# Fitting a helical minibinder to a bacterial DUF1579 protein

The binder covers a highly charged surface of a bacterial DUF1579 domain-containing protein. Strands and loops there present arginines, several acidic side chains and a small nonpolar patch.

Target sequence: MIQLFAVADDVPTGPTDDGRHDFDQLIGRWAVAHRRLRRRLAGDDTWDEFNGGCELKPLIGGLGNVDDNILELPEGAYRAAAIRLFDPVKRRWSIWWIDGRVLAFDAPVHGRFEDSVGTFIGDDTFEGRPIQVRFTWSDITADSARWQQAFSEDGGKNWELNWDMRFSRVG

Starting binder, 80 residues: SDDELDEVEMDRFARRLLARYAGWEPDDGDPEYVEALDRLVETARWARPEFRAARAGGPDAMEAFALKIARDMRHVLFDR

The two are predicted to dock like this:
Amino acid sequence: MIQLFAVADDVPTGPTDDGRHDFDQLIGRWAVAHRRLRRRLAGDDTWDEFNGGCELKPLIGGLGNVDDNILELPEGAYRAAAIRLFDPVKRRWSIWWIDGRVLAFDAPVHGRFEDSVGTFIGDDTFEGRPIQVRFTWSDITADSARWQQAFSEDGGKNWELNWDMRFSRVG
Amino acid sequence: SDDELDEVEMDRFARRLLARYAGWEPDDGDPEYVEALDRLVETARWARPEFRAARAGGPDAMEAFALKIARDMRHVLFDR
């Protein structure tokens, strides 16, 4: 029994992309329009609106990326970052947010893109309460993108949207 | 009881967080201050075993716990 090149015959029809390029269109500089719910998980309908900027760069030859953000609140701007890592074995992304006012990593969210929509979920707390956090990336084109955050207190049965970012490319 | 002592210390801890991170000196006559304080105390109460462990672990452990609570409560501390 001598197998010459069974590998070619045994390789399934696989994707040309396992998801590691999902954020490639987001590389660059962006103006960001923010809408953020003032009081989360409190039945509040008051949204704050403000502008910001984001610059996203690849890391680790594309198996990661980072963005650096300025959030232009009326009382004073602050900075934040997101770091993303792709796991090629699990075929998924992990995302960590860092609020510069605290300068510590939030709990990560994990997920992938399906049908051009990225959904990323993780466990965290909010004001001492166990929650799930969901990030959603959608409407990604060469010149635009949308990101949203929602919280759930009931294991993902109901979600409260609490942050919406609309990206417009500037470079 | 130890629970009553915890409540006094959680109140003190919450006041220190407001002063340190929000620059908000104690003002028990201000309803917004009292509301923020109550939310921070409630959060510490949810994490009572961790609060007790941090207290027993000394200043570095309390600093780590304070950072965790500040991250969890950033909206109360920064987005008044």

Binder helices 2 and 3 meet the target segment from T125 to G128, where a strand runs into a loop. Helix 3 also reaches target D99, V102 and D106, while acidic binder residues pair with target R36, R39 and R101. All structures and binding outcomes here are predictions, with no experiment behind them. Each design is made from, and compared with, the best so far, called the incumbent.

## A70→E, D72→E, M73→E and F78→Y

Under A70→E, D72→E, M73→E and F78→Y, predicted binding to the target is far worse. In the incumbent's helix 3, A70 grazes target V102, D72 hydrogen-bonds to target T125 and the following backbone, M73 rests on target E127, and F78 covers target R101 and V102. The variant has no reliable placement. Extra acid near an acidic surface may be responsible, but no mutation is isolated.

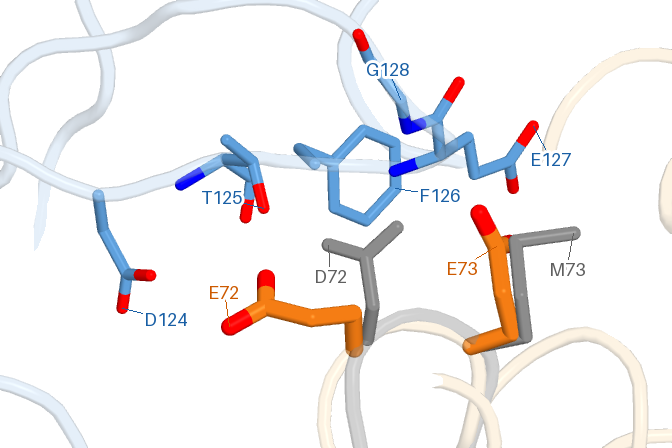
D72→E and M73→E laid onto the incumbent's pose beside target D124 to G128, with old side chains gray, new ones orange and target residues blue. Throughout, dashed lines are the polar contacts of just the one model drawn; a bond that most other predictions lack is treated as absent in the text.

## V76→H

Introducing V76→H is predicted to lower binding. The helix 3 valine only brushes target E127, yet with histidine the binder cannot be positioned with confidence. So slight a contact does not explain the loss.

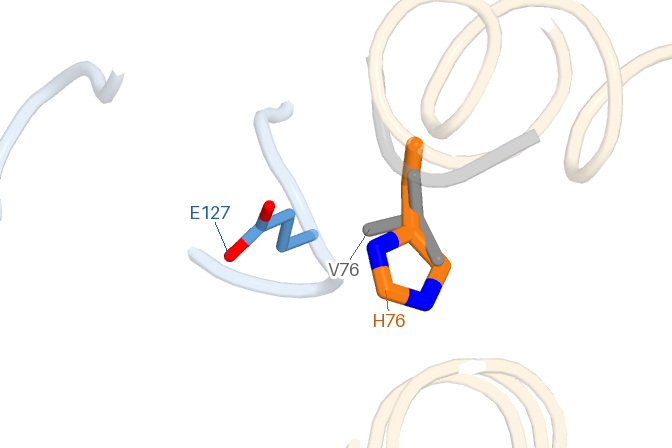
V76→H beside target E127.

## E9→L

With E9→L, computed binding comes out stronger than for the incumbent. Neither residue at this helix 1 position keeps contact with the target. Leucine favors helices and might steady the binder's fold, although the interface offers no evidence of this. L9 is carried forward.

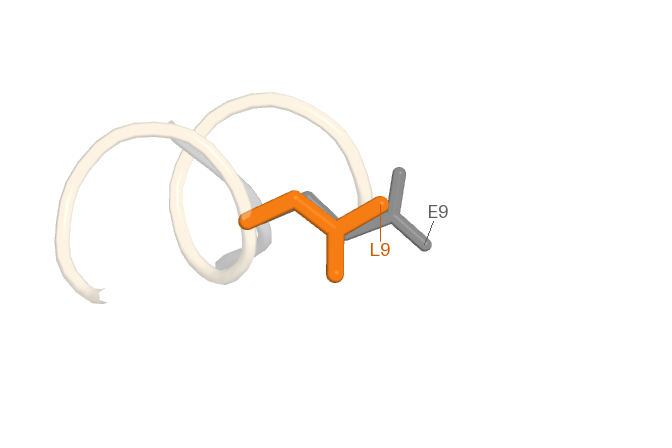
E9→L, with no target residue near enough to draw.

## D72→E

D72→E renders the binder less potent in the prediction. Aspartate hydrogen-bonds to target T125 and the backbone of target E127 and G128. Glutamate keeps these bonds, adds a bond to the target F126 backbone, and packs against target E127. The contacts therefore do not explain the decline; perhaps the longer side chain costs more to hold in place.

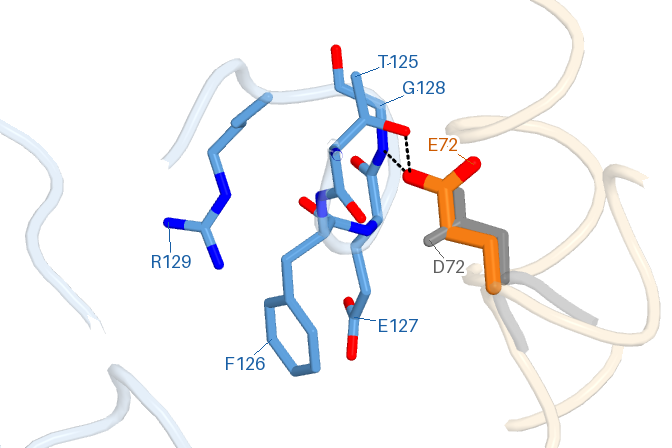
D72→E beside target T125 to R129.

## M73→R

Against the target, M73→R makes for a far worse predicted binder. Methionine lies against target E127, and although arginine could in principle pair with that carboxylate, no dependable complex emerges. This helix 3 position may tolerate charge poorly, which would also fit the earlier design containing M73→E.

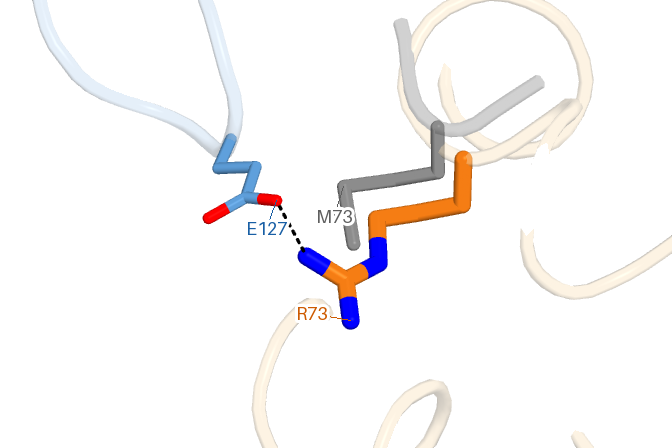
M73→R beside target E127.

## W46→Q, A70→F, D72→N and M73→R

For W46→Q, A70→F, D72→N and M73→R, the model expects binding to fall steeply. The mutations remove a ring lying on target G128 to P130, add bulk near target V102, and neutralize the carboxylate bonded to target T125. The new binding geometry is uncertain. M73→R causes a large loss alone, so little can be inferred about its companions.

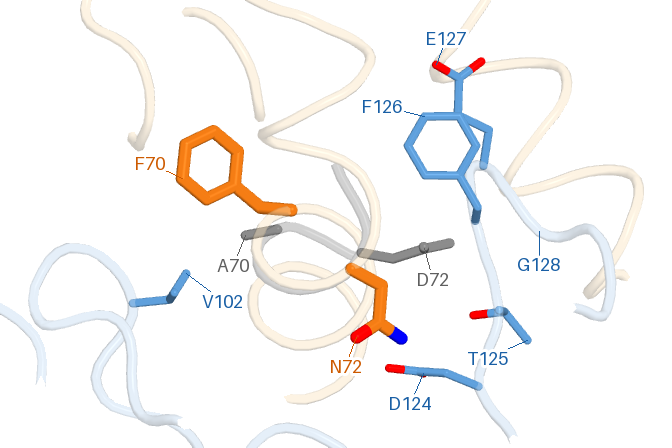
D72→N and A70→F laid onto the incumbent's pose, with target V102 and D124 to G128.

## L67→W

Under L67→W, modelled binding is worse. Leucine in helix 3 sits against target A104, whereas tryptophan meets target V102. One turn along, binder R71 loses its packing on target D106 and its salt bridges to target D106 and D124. The large ring probably disturbs this neighboring network.

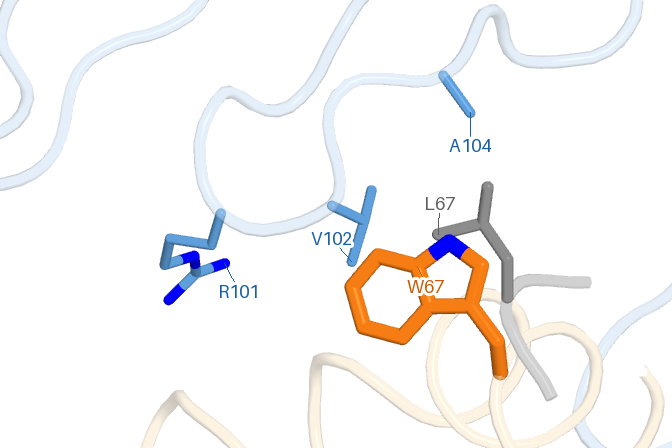
L67→W beside target R101, V102 and A104.

## R39→Y

Introducing R39→Y is expected to lower binding sharply. Binder R39, in helix 2, forms a salt bridge with target E127 despite lying close to the target's own R39. Tyrosine removes both attraction and repulsion, and leaves no trustworthy pose. The salt bridge appears to outweigh the nearby like charge.

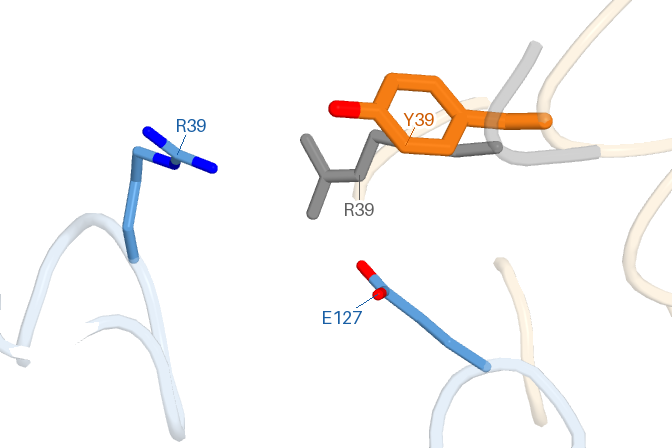
Binder R39→Y beside target R39 and E127.

## E35→K, R39→Q, R71→Y and F78→Y

With E35→K, R39→Q, R71→Y and F78→Y, predicted binding comes out far weaker than for the incumbent. The binder gives up the charges that pair E35 with target R39, its own R39 with target E127, and R71 with target D106 and D124. The ring over target R101 and V102 also gains a hydroxyl. No clear docking results, plausibly because charge complementarity is lost.

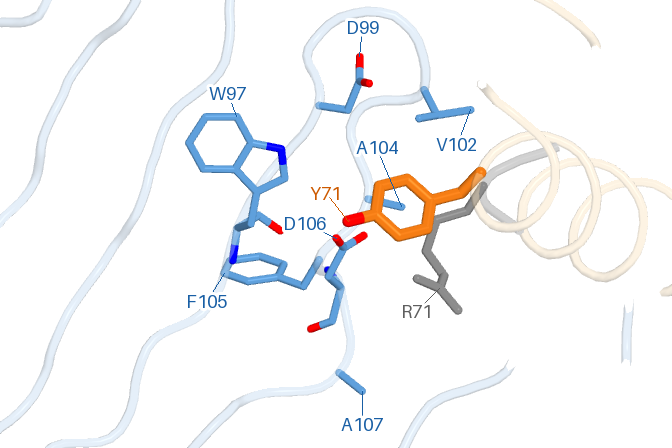
R71→Y laid onto the incumbent's pose, with target W97, D99, V102 and A104 to A107.

## M73→E, R74→K, H75→Y and F78→L

Together, M73→E, R74→K, H75→Y and F78→L render the binder far less potent in the model. In the incumbent, R74 bridges target D99 and D106, H75 touches target F126 and hydrogen-bonds to target E127, and F78 meets target R101 and V102. The variant cannot be placed reliably. Repulsion between binder E73 and target E127 is one possible cause among several.

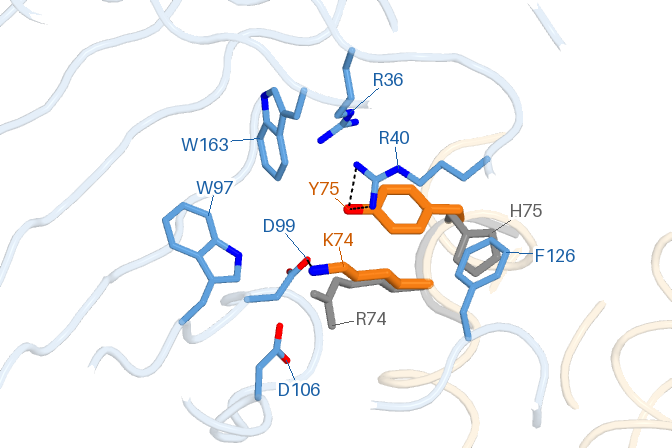
R74→K and H75→Y among target residues including R40, D99, D106 and F126.

## W46→R

Against the target, W46→R makes for a better predicted binder. Tryptophan in helix 2 lies across target G128, R129 and P130. Arginine still meets G128 and R129, despite the latter's like charge, and hydrogen-bonds to the target E127 backbone. Binder T43 also gains a bond to that backbone, and binder D72 packs against the same residue. A flexible hydrogen-bond donor seems to suit this loop, and R46 joins L9 in the incumbent.

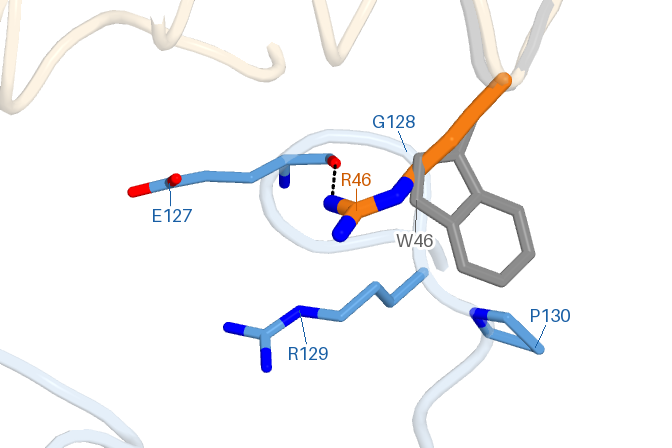
W46→R beside target E127 to P130.

## D72→E alongside R46

For D72→E on the new incumbent, the model expects binding to fall. Glutamate reproduces aspartate's contacts with target T125 to G128. However, binder T43 loses its bond to the target E127 backbone, and binder L67 parts from target V102 and A104. The extra methylene may preserve the local bonds at the expense of fit elsewhere.

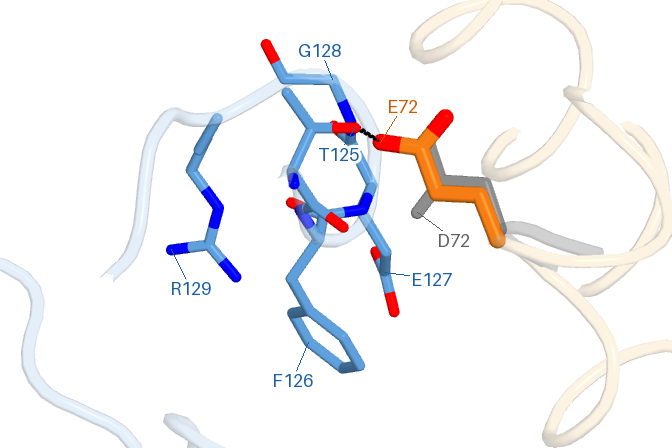
D72→E with target T125 to R129.

## V76→T

Under V76→T, computed binding is far worse. Valine's faint touch on target E127 gives way to no lasting contact, and binder T43 loses its bond to that residue's backbone. Threonine is close to valine in shape, so polarity is a plausible cause, as with histidine earlier. The contacts alone hardly account for so large a loss.

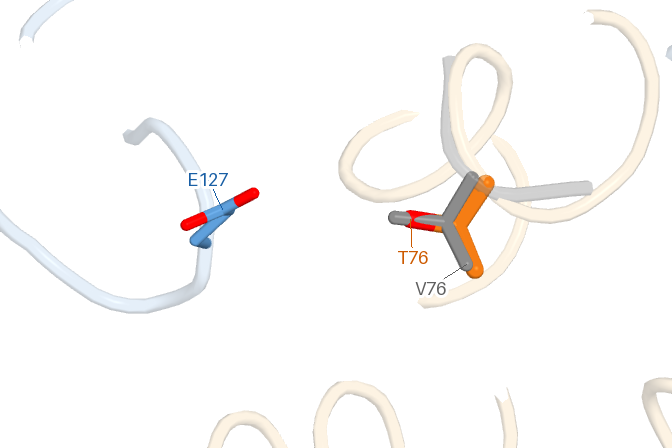
V76→T beside target E127.

## L5→E, P26→E, G29→D and M73→A

Introducing L5→E, P26→E, G29→D and M73→A is predicted to raise binding. Binder position 5 in helix 1 and loop positions 26 and 29 make no steady target contact before or after. Alanine at 73 only skims target E127, where methionine packs against it.

Binder R39 now packs against target R39, binder R71 reaches target A104, and binder D72 bonds to the target F126 backbone. Meanwhile, binder T43 and H75 lose their hydrogen bonds to target E127, and H75 its packing there. The smaller side chain may let the helices settle differently, but the credit belongs to the group. All four mutations are carried forward.

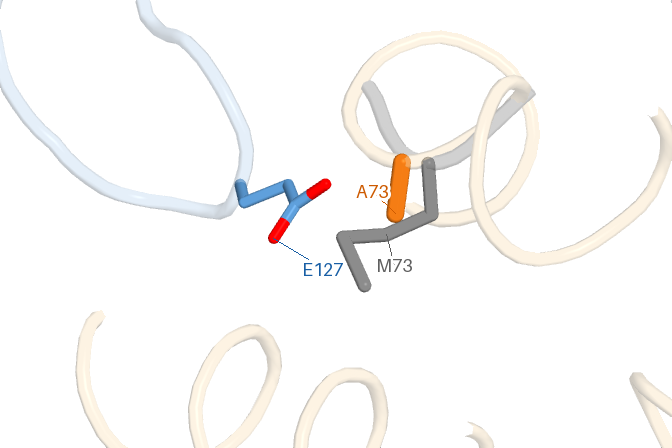
M73→A beside target E127.

## T43→I, R74→K, H75→D and D79→N

With T43→I, R74→K, H75→D and D79→N, modelled binding comes out weaker than for the incumbent. Binder I43 still meets target E127, and K74 keeps the salt bridges to target D99 and D106 but leaves target V102. Binder D75 forms a salt bridge with target R40, histidine's hydrogen-bond partner, yet brings like charge near target E127. Binder N79 trades salt bridges with target R36 and R101 for a bond to the target R38 backbone.

Among other shifts, binder A70 gains contact with target V102, while R71 loses its bridge to target D124. Poorer overall charge pairing may explain the result.

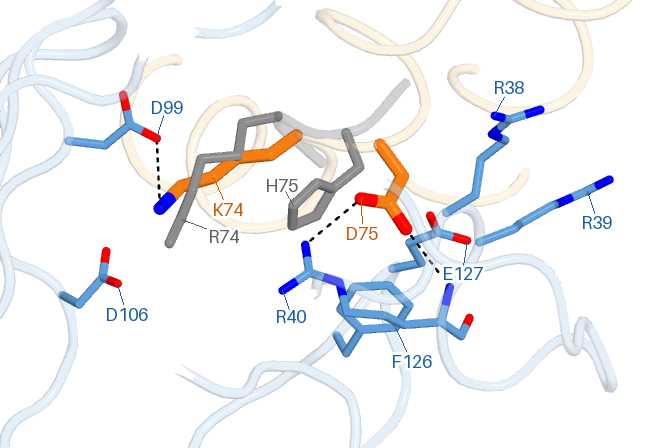
R74→K and H75→D with target R38 to R40, D99, D106, F126 and E127.

## R39→E

R39→E renders the binder far less potent in the prediction. Glutamate might attract target R39, but it replaces the salt bridge to target E127 with potential repulsion, and no convincing complex is found. As with tyrosine, the inference is that pairing with target E127 matters more.

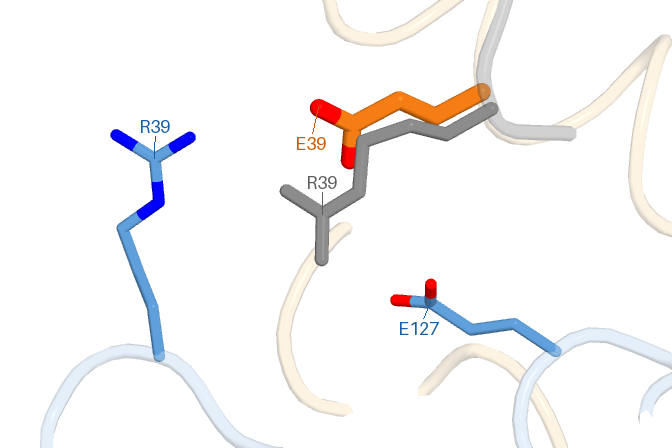
Binder R39→E beside target R39 and E127.

## R39→M, T43→D, D72→P and V76→I

Against the target, R39→M, T43→D, D72→P and V76→I make for a far worse computed binder. The original residues all border target E127, and the variant's position is unresolved. Methionine cannot form the salt bridge, aspartate adds like charge, and proline removes the loop-binding carboxylate and may distort helix 3. Their separate effects, and that of isoleucine, are unknown.

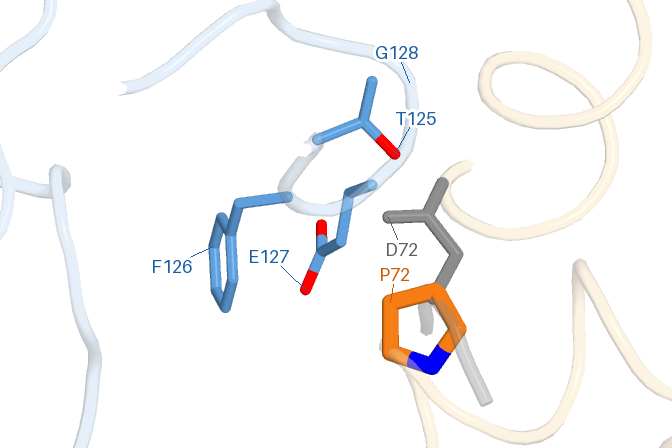
D72→P laid onto the incumbent's pose beside target T125 to G128.

## T43→V, R71→Y, A73→L and F78→A

For T43→V, R71→Y, A73→L and F78→A, the model expects binding to fall greatly. Binder V43 and L73 meet target E127 much as their predecessors do. Y71 packs against target D99 and V102 and hydrogen-bonds to target D106, but lacks arginine's salt bridges. A78 no longer reaches target R101 or V102.

The binder shifts, bringing its A47 and E50 onto target G128, while its E35 loses target R39 and its R46 loses the bond to the target E127 backbone. Weaker anchoring of helix 3 may underlie the movement, though no single mutation can be blamed.

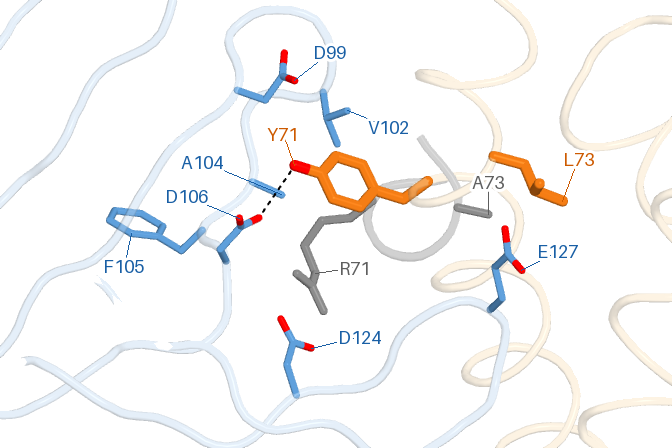
R71→Y and A73→L with target D99, V102, A104 to D106, D124 and E127.

## What this surface asks of a binder

The best design carries L5→E, E9→L, P26→E, G29→D, W46→R and M73→A. It is predicted to bind far better than the starting design, with a confidently modelled interface.

Final sequence: SDDEEDEVLMDRFARRLLARYAGWEEDDDDPEYVEALDRLVETARRARPEFRAARAGGPDAMEAFALKIARDARHVLFDR

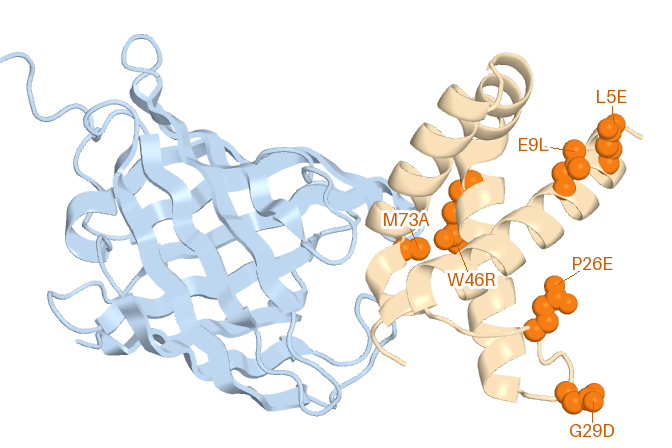
The final complex, with the target pale blue, the binder pale orange and side chains that differ from the start as orange spheres.

The predictions favor a binder that surrounds target T125 to G128. Aspartate at binder position 72 bonds to that segment, arginine at 39 pairs with target E127, and arginine at 46 reaches its backbone. Nearby, the preferred binder residues are uncharged: threonine at 43, valine at 76 and alanine at 73, the last supported only as part of a group.

Across the rest of the site, the favored design keeps binder R71 and R74 opposite the target's aspartates, E35 and D79 opposite its arginines, H75 against target R40 and F126, and L67 and F78 on the patch around target V102 and A104. Except for L67, the evidence for these comes from combined mutations. Positions away from the interface can also help, as binder L9 shows.

On the binder, the predictions argue against lengthening the acid at 72, removing the positive charge at 39, adding charge at 73, making 76 polar or placing tryptophan at 67.